# Fitting a minibinder to an archaeal DUF1850 protein

The target, a DUF1850 domain-containing protein from Archaea: MAVSLRVYERSLPSGAKKWQQKIIGVIRLDHTVKKFIFGRNEQTKYFIPNINTYTFLDPDEGEFIMGEKGMYKFADTGKNGIALRTNLSFWILNLGPRETMLEKNDLTQMKVGDQLIMRDEMARKEIVLEIIQIY

The starting binder, 82 residues long: MLSEEERKERANEIYRMILEELKNVEVERFENPGGVSYQITDKDTGDMYTLYLEFEQIGKYPLEELRRKFRAFLRELEKMLQ

Predicted starting complex, target first:
């Protein structure tokens, strides 16, 4: 079983009314990867060549840890806050997207469609990691 | 268990309902083996919302019932977006 993470850069430049976004990479983790360290590091750079240009990210910003049946848990291991945004859910009716700030080093269960948001408030930018597939 | 053809048909039906019920959005879809992700972006703000529907779950309903339930959901979502 393997997981794909789609990575977006989103920005709202000063004076703009509309958020801009672009996909900057896709991280693919196969069954042999027990832990993946996301951040300004060589492991992440393999998937996102320009990751080091996002200087607000720590070298160990967060860690994906493989759980049972290919379900990942995530730990906020950096100095910055990371928000978890849960997607719209038809099954629980009328819950809009919800954001919560992760507690440092606590393991958080992830599912397809969840987003992890790392904000650079001074640059009005954010990096978003979305779980798009478990295969 | 839905066949691949039934999965595509249901994904298309849901896509059309999103476009019918939400007035001011762009919608992109991304298919996975287990479901379909619909990225809904507000045309004015660029705010992004993602709706993920698992084929296993949407396959539990007759298509007519799924349409009725999903349309009700979309009407509530439109209220939130306004």
């Amino acid at each position: 079983m393997a997981v794909s993470l789609r990575v977006y850069e989103r920005s709202l430049p000063s004076g703009a009314k509309k958020w801009q976004q672009k996909i900057i990479g896709v991280i693919r983790l196969d069954h042999t990867v027990k832990k993946f360290i996301f951040g300004r590091n060589e492991q992440t750079k393999y998937f996102i060549p320009n990751i080091n240009t996002y200087t607000f990210l720590d070298p160990d910003e967060g860690e994906f840890i493989m759980g049972e049946k290919g379900m990942y848990k995530f730990a906020d291991t950096g100095k910055n806050g990371i928000a978890l945004r849960t997607n719209l859910s038809f099954w629980i009716l009328n819950l809009g997207p919800r954001e919560t700030m992760l507690e440092k080093n606590d393991l958080t269960q992830m599912k397809v469609g969840d987003q992890l948001i790392m904000r650079d408030e001074m640059a009005r930018k954010e990096i978003v990691l979305e779980i798009i597939q478990i295969y | 268990m839905l066949s691949e053809e039934e999965r595509k048909e249901r994904a298309n039906e849901i896509y059309r309902m999103i476009l019918e019920e939400l007035k001011n959005v762009e919608v992109e879809r991304f298919e996975n083996p287990g479901g379909v992700s619909y990225q809904i972006t507000d045309k004015d703000t660029g705010d992004m919302y993602t709706l993920y529907l698992e084929f296993e779950q949407i396959g539990k309903y007759p298509l007519e019932e799924l349409r009725r339930k999903f349309r009700a959901f979309l009407r509530e979502l439109e209220k939130m977006l306004q």

The site on the target combines strands bearing R6, Y8, R10, E130 and I132 with a loop through N87 and L88 that leads to helical F90 and W91. The binder meets it mainly with three strands and two helices.

Nothing here is measured: every structure and outcome is computed. Each round alters the incumbent, the best design so far, and is judged against it.

## Round 1: N32L+Q39R

N32L+Q39R worsens predicted binding. In the incumbent, N32 on the first strand hydrogen-bonds to the backbone of target I132, and Q39 on the second to target Y8. Leucine has no polar side chain, and arginine brings positive charge near target R6. Either could explain why the variant has no reliable placement.

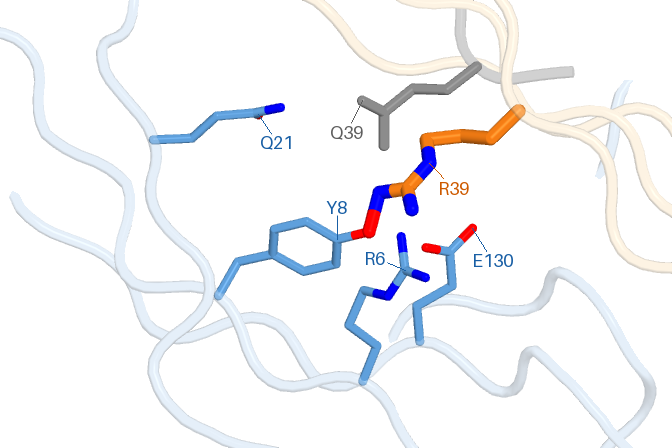
Q39R near target R6, Y8, Q21 and E130, with the old side chain gray, the new one orange and target residues blue. These views use one predicted model apiece and draw its polar contacts as dashes; only those that persist from model to model count as bonds in the text.

## Round 2: F30L

Binding after F30L is predicted to be stronger. This first-strand position trades packing against target R6 for packing against I132, while binder F73 loses contact with target S89. Leucine probably finds a better-matched partner in the aliphatic isoleucine. F30L enters the incumbent.

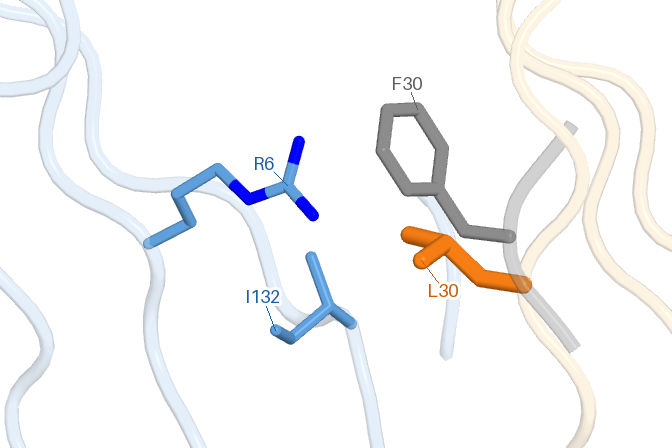
F30L beside target R6 and I132.

## Round 3: E28R+L51V+F70L

The modelled interface after E28R+L51V+F70L is much less stable, with no dependable pose. The binder's first-strand E28 forms a salt bridge with target R6, which arginine would turn into repulsion. The other changes shrink L51 and F70, which cover target L88 and F90. This round cannot apportion the blame.

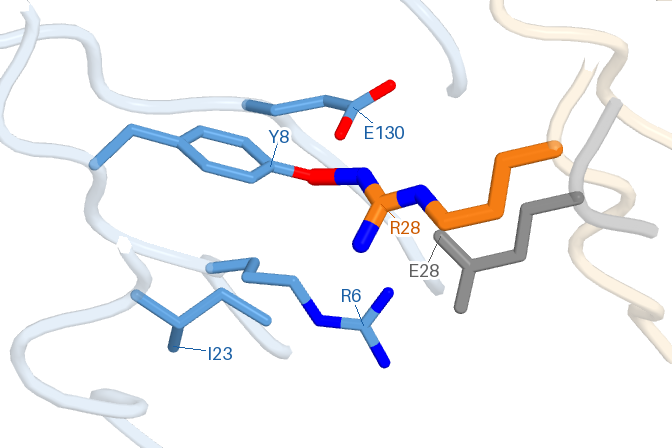
E28R with target R6, Y8, I23 and E130.

## Round 4: P33V

For P33V, the predicted verdict is worse binding. The loop proline rests against target Y135, whereas valine finds no lasting partner. Binder N32 also loses its bond to target I132, and binder T50 and I58 lose packing on target N87 and W91. Proline's rigidity may help position the neighboring strand.

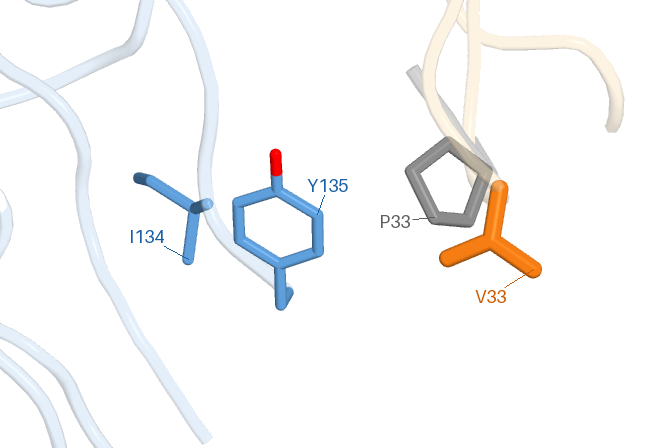
P33V near target I134 and Y135.

## Round 5: D47E

Binding after D47E is expected to be about the same. The third-strand aspartate only grazes target R10 and W19, while the longer glutamate hydrogen-bonds to W19. An added bond need not pay, perhaps because it must compete with water. The incumbent keeps D47.

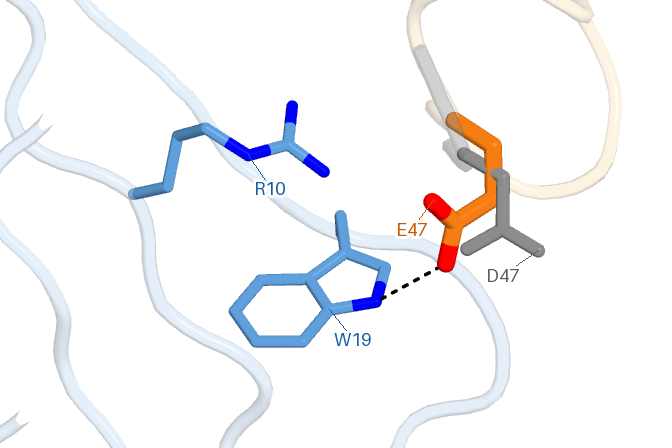
D47E beside target R10 and W19.

## Round 6: D47A

The interface after D47A is predicted to be less stable, and its geometry becomes uncertain. Aspartate's scant contacts hardly explain this. Since glutamate is tolerated and alanine is not, negative charge near target R10 may matter more than direct touch.

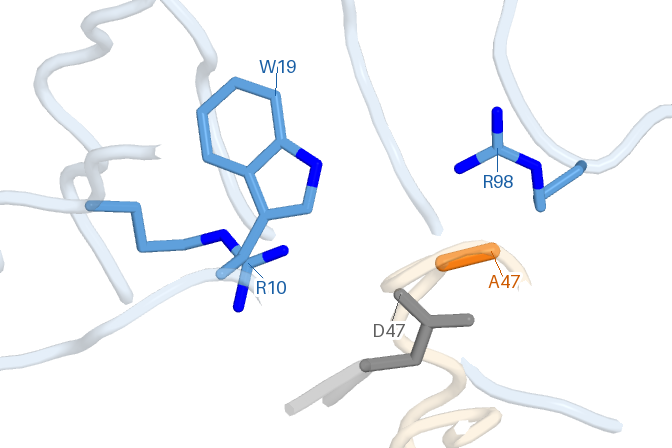
D47A with target R10, W19 and R98.

## Round 7: L53D+F70W+L77E

L53D+F70W+L77E sharply worsens computed binding, leaving no convincing pose. Binder L53 and F70 pack against target F90, and binder L77 against target L88. Two carboxylates and a larger ring probably suit this nonpolar patch poorly, though their effects are not separated.

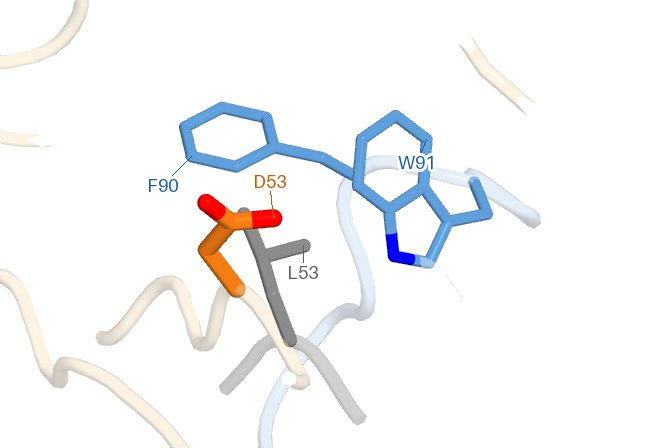
L53D near target F90 and W91.

## Round 8: P33V+Q39I+K69M

Binding after P33V+Q39I+K69M is predicted to be stronger. Binder Q39 gives up hydrogen bonds to target Y8 and E130, and isoleucine merely brushes these and R6. In the third helix, M69 lies against target F90 as lysine did, but without a charge. V33 again loses target Y135, and binder N32 its bond to target I132.

Because P33V alone is unfavorable, the gain probably involves isoleucine's preference for strands, methionine's nonpolar fit, or both. The contacts do not decide. All three changes carry forward.

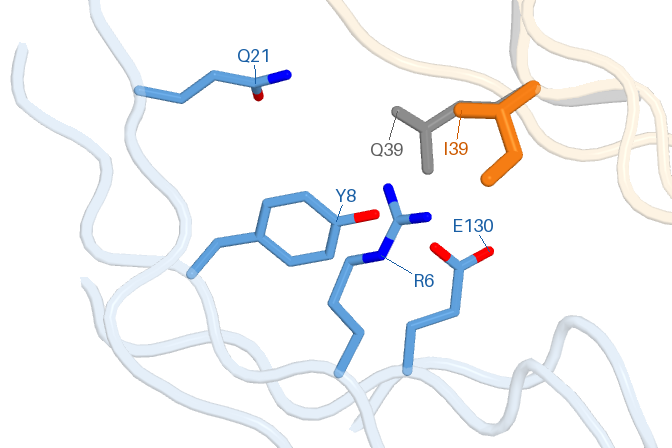
Q39I with target R6, Y8, Q21 and E130.

## Round 9: Y52L

The modelled interface after Y52L is less stable. The third-strand tyrosine packs against target V112, but leucine leans on target N87 instead. Binder F73 gains contact with target L88, apparently too little to compensate. The ring's reach toward V112 seems useful.

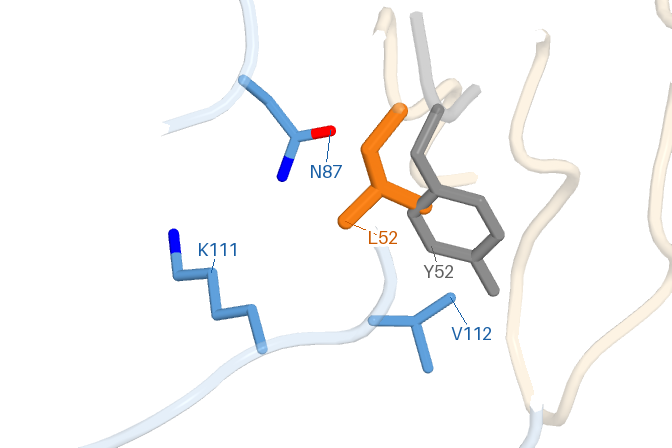
Y52L near target N87, K111 and V112.

## Round 10: M48A

The predicted verdict on M48A is far worse binding, with no trustworthy placement. From the third strand, methionine reaches the ring of target Y8. Alanine is probably too short, leaving a gap in the interface.

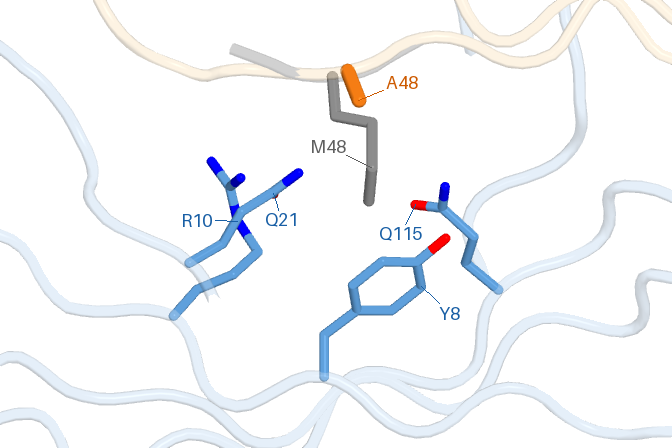
M48A laid onto the earlier design's pose, with target Y8, R10, Q21 and Q115.

## Round 11: E28D+F70Y

Binding after E28D+F70Y is expected to be much weaker, and the pose is unresolved. Aspartate retains the charge of binder E28 but may fall short of target R6. Tyrosine adds a hydroxyl where binder F70 meets nonpolar target F90. One or both of these conservative-looking changes is costly.

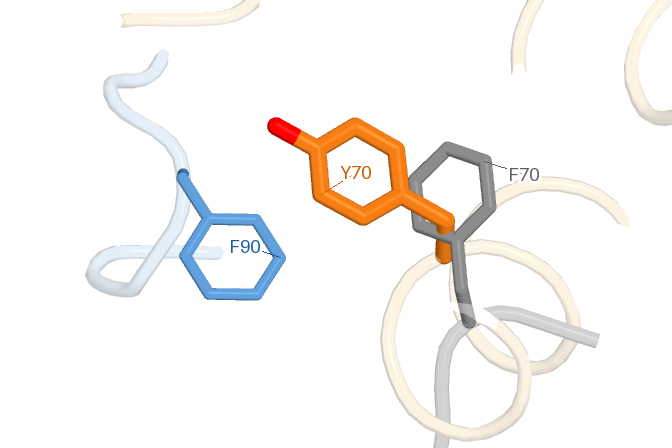
F70Y beside target F90.

## Round 12: E28Y

The interface after E28Y is predicted to be far less stable, with no firm pose. Here binder position 28 changes alone, and tyrosine cannot make the salt bridge to target R6. That ion pair is probably an anchor, which would also fit rounds 3 and 11.

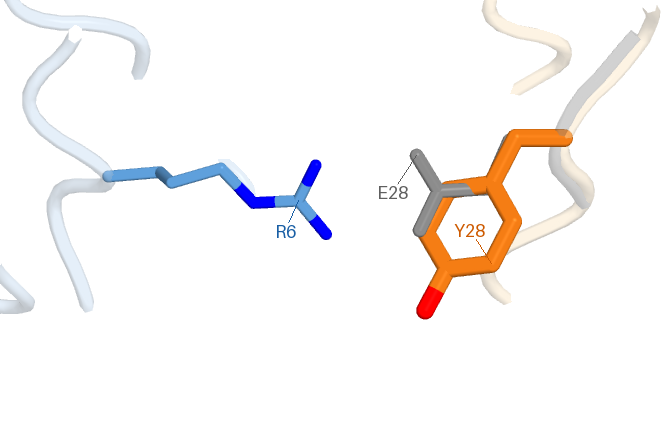
E28Y laid onto the earlier design's pose, beside target R6.

## Round 13: S37H+L77V

S37H+L77V improves predicted binding. On the second strand, serine just reaches target V112, whereas histidine packs against V112 and I132 and hydrogen-bonds to E130. Helical V77 keeps leucine's contact with target L88. Binder N32 now bonds to the backbone of target I132 and I134, and binder I39 packs against target E130. Binder T50 loses its bond to target E130, and binder F73 its contact with target L95.

Histidine's flat, polar ring looks suited to this mixed surface, but neither change is tested alone. Both join the incumbent.

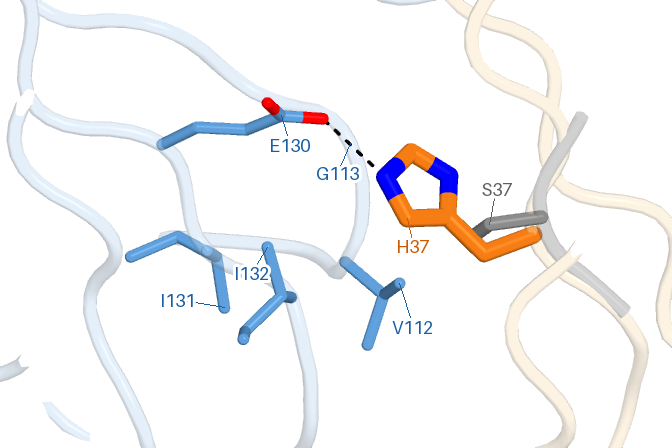
S37H with target V112, G113, E130, I131 and I132.

## Round 14: T45W+M48H+F73I

Computed binding after T45W+M48H+F73I is much weaker, with no credible placement. The binder's loop residue T45 shares a backbone hydrogen bond with target W19, its M48 covers target Y8 and R10, and its F73 spans target L88, S89 and F90. Tryptophan might crowd the loop, histidine is more polar than methionine, and isoleucine offers less surface. Any of these could contribute.

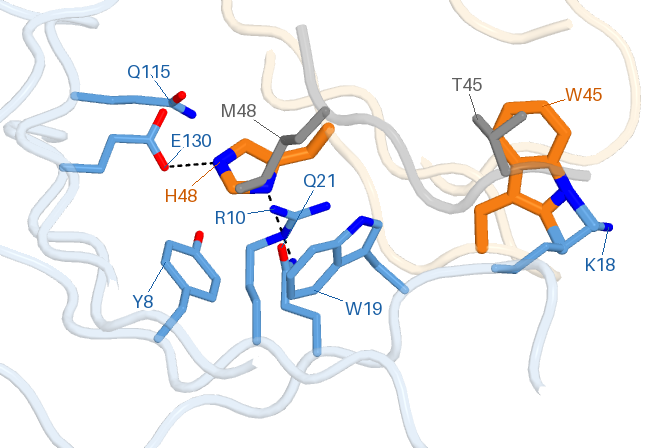
M48H and T45W with target Y8, R10, K18, W19, Q21, Q115 and E130.

## Round 15: F70L

The modelled interface after F70L is about as stable as before. Leucine packs against target F90 just as phenylalanine does, so an aromatic ring seems unnecessary here. This shifts suspicion in round 3 toward E28R or L51V, although the incumbent has since changed. F70 stays.

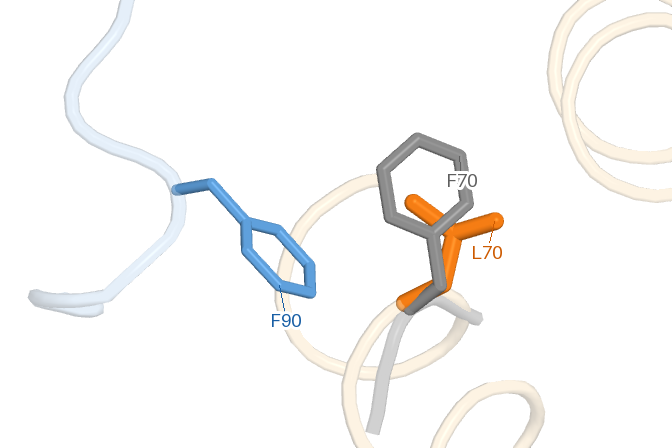
F70L against target F90.

## Round 16: E28L+V77T

E28L+V77T greatly worsens predicted binding and leaves the pose in doubt. Leucine removes the binder's charge partner for target R6, and threonine puts a hydroxyl where valine meets target L88. Given round 12, the missing salt bridge might suffice, so threonine's own cost is unknown.

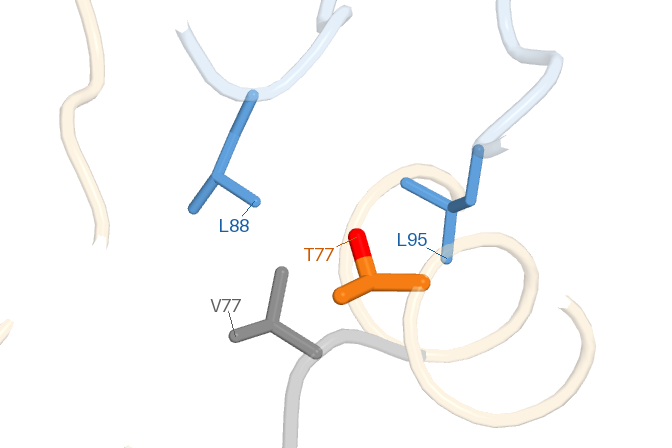
V77T laid onto the earlier design's pose, near target L88 and L95.

## Round 17: L30D+G46M+M80D

Binding after L30D+G46M+M80D is predicted to be far weaker, and no reliable arrangement emerges. Aspartates replace binder L30, which packs against target I132, and binder M80, which skims target L88. Binder G46 hydrogen-bonds through its backbone to target R10, an approach methionine might obstruct. Charge against nonpolar surface and crowding are both plausible causes.

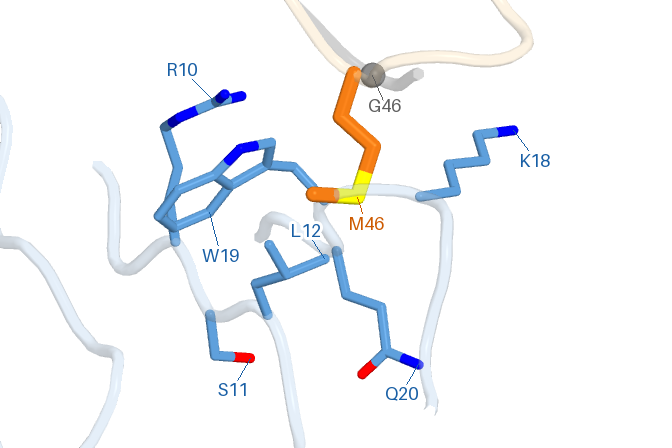
G46M laid onto the earlier design's pose, with target R10, S11, L12, K18, W19 and Q20.

## The resulting design

The best design comes from round 13 and carries F30L+P33V+S37H+Q39I+K69M+L77V. Its interface is confidently modelled, and its predicted binding is far better than at the start.

Its sequence: MLSEEERKERANEIYRMILEELKNVEVERLENVGGVHYIITDKDTGDMYTLYLEFEQIGKYPLEELRRMFRAFLREVEKMLQ

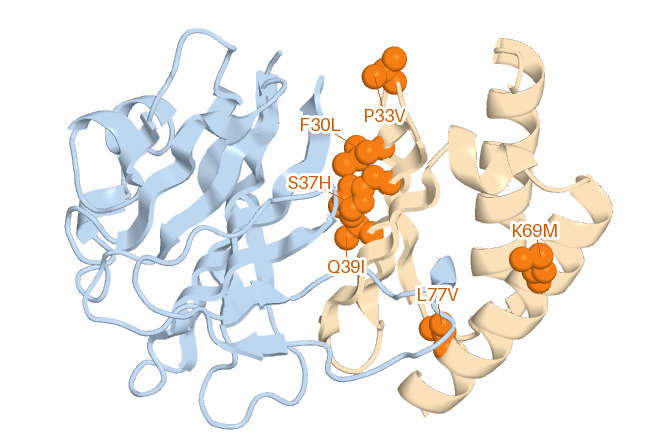
The whole final complex, target pale blue and binder pale orange, with side chains that differ from the start as orange spheres.

## What this target wants

Along the target's strands, the predictions favor glutamate at binder position 28 opposite R6, a long nonpolar side chain at 48 over Y8 and R10, leucine at 30 against I132, and tyrosine at 52 against V112. Binder position 47 accepts either acid. H37 and I39 fit near target E130, though their support comes only from combined changes. Backbone hydrogen bonds from binder residues 43, 45, 46 and 50 to 52 further secure the modelled interface.

Over target L88, F90 and W91, the predictions favor a largely nonpolar cover, supplied by binder Y49, L53, I58, Y61, M69, F70, F73 and V77, with leucine also acceptable at 70. They disfavor losing the salt bridge at binder position 28, trimming 47 or 48 to alanine, and, less certainly, placing charged or hydroxyl groups against the nonpolar patches.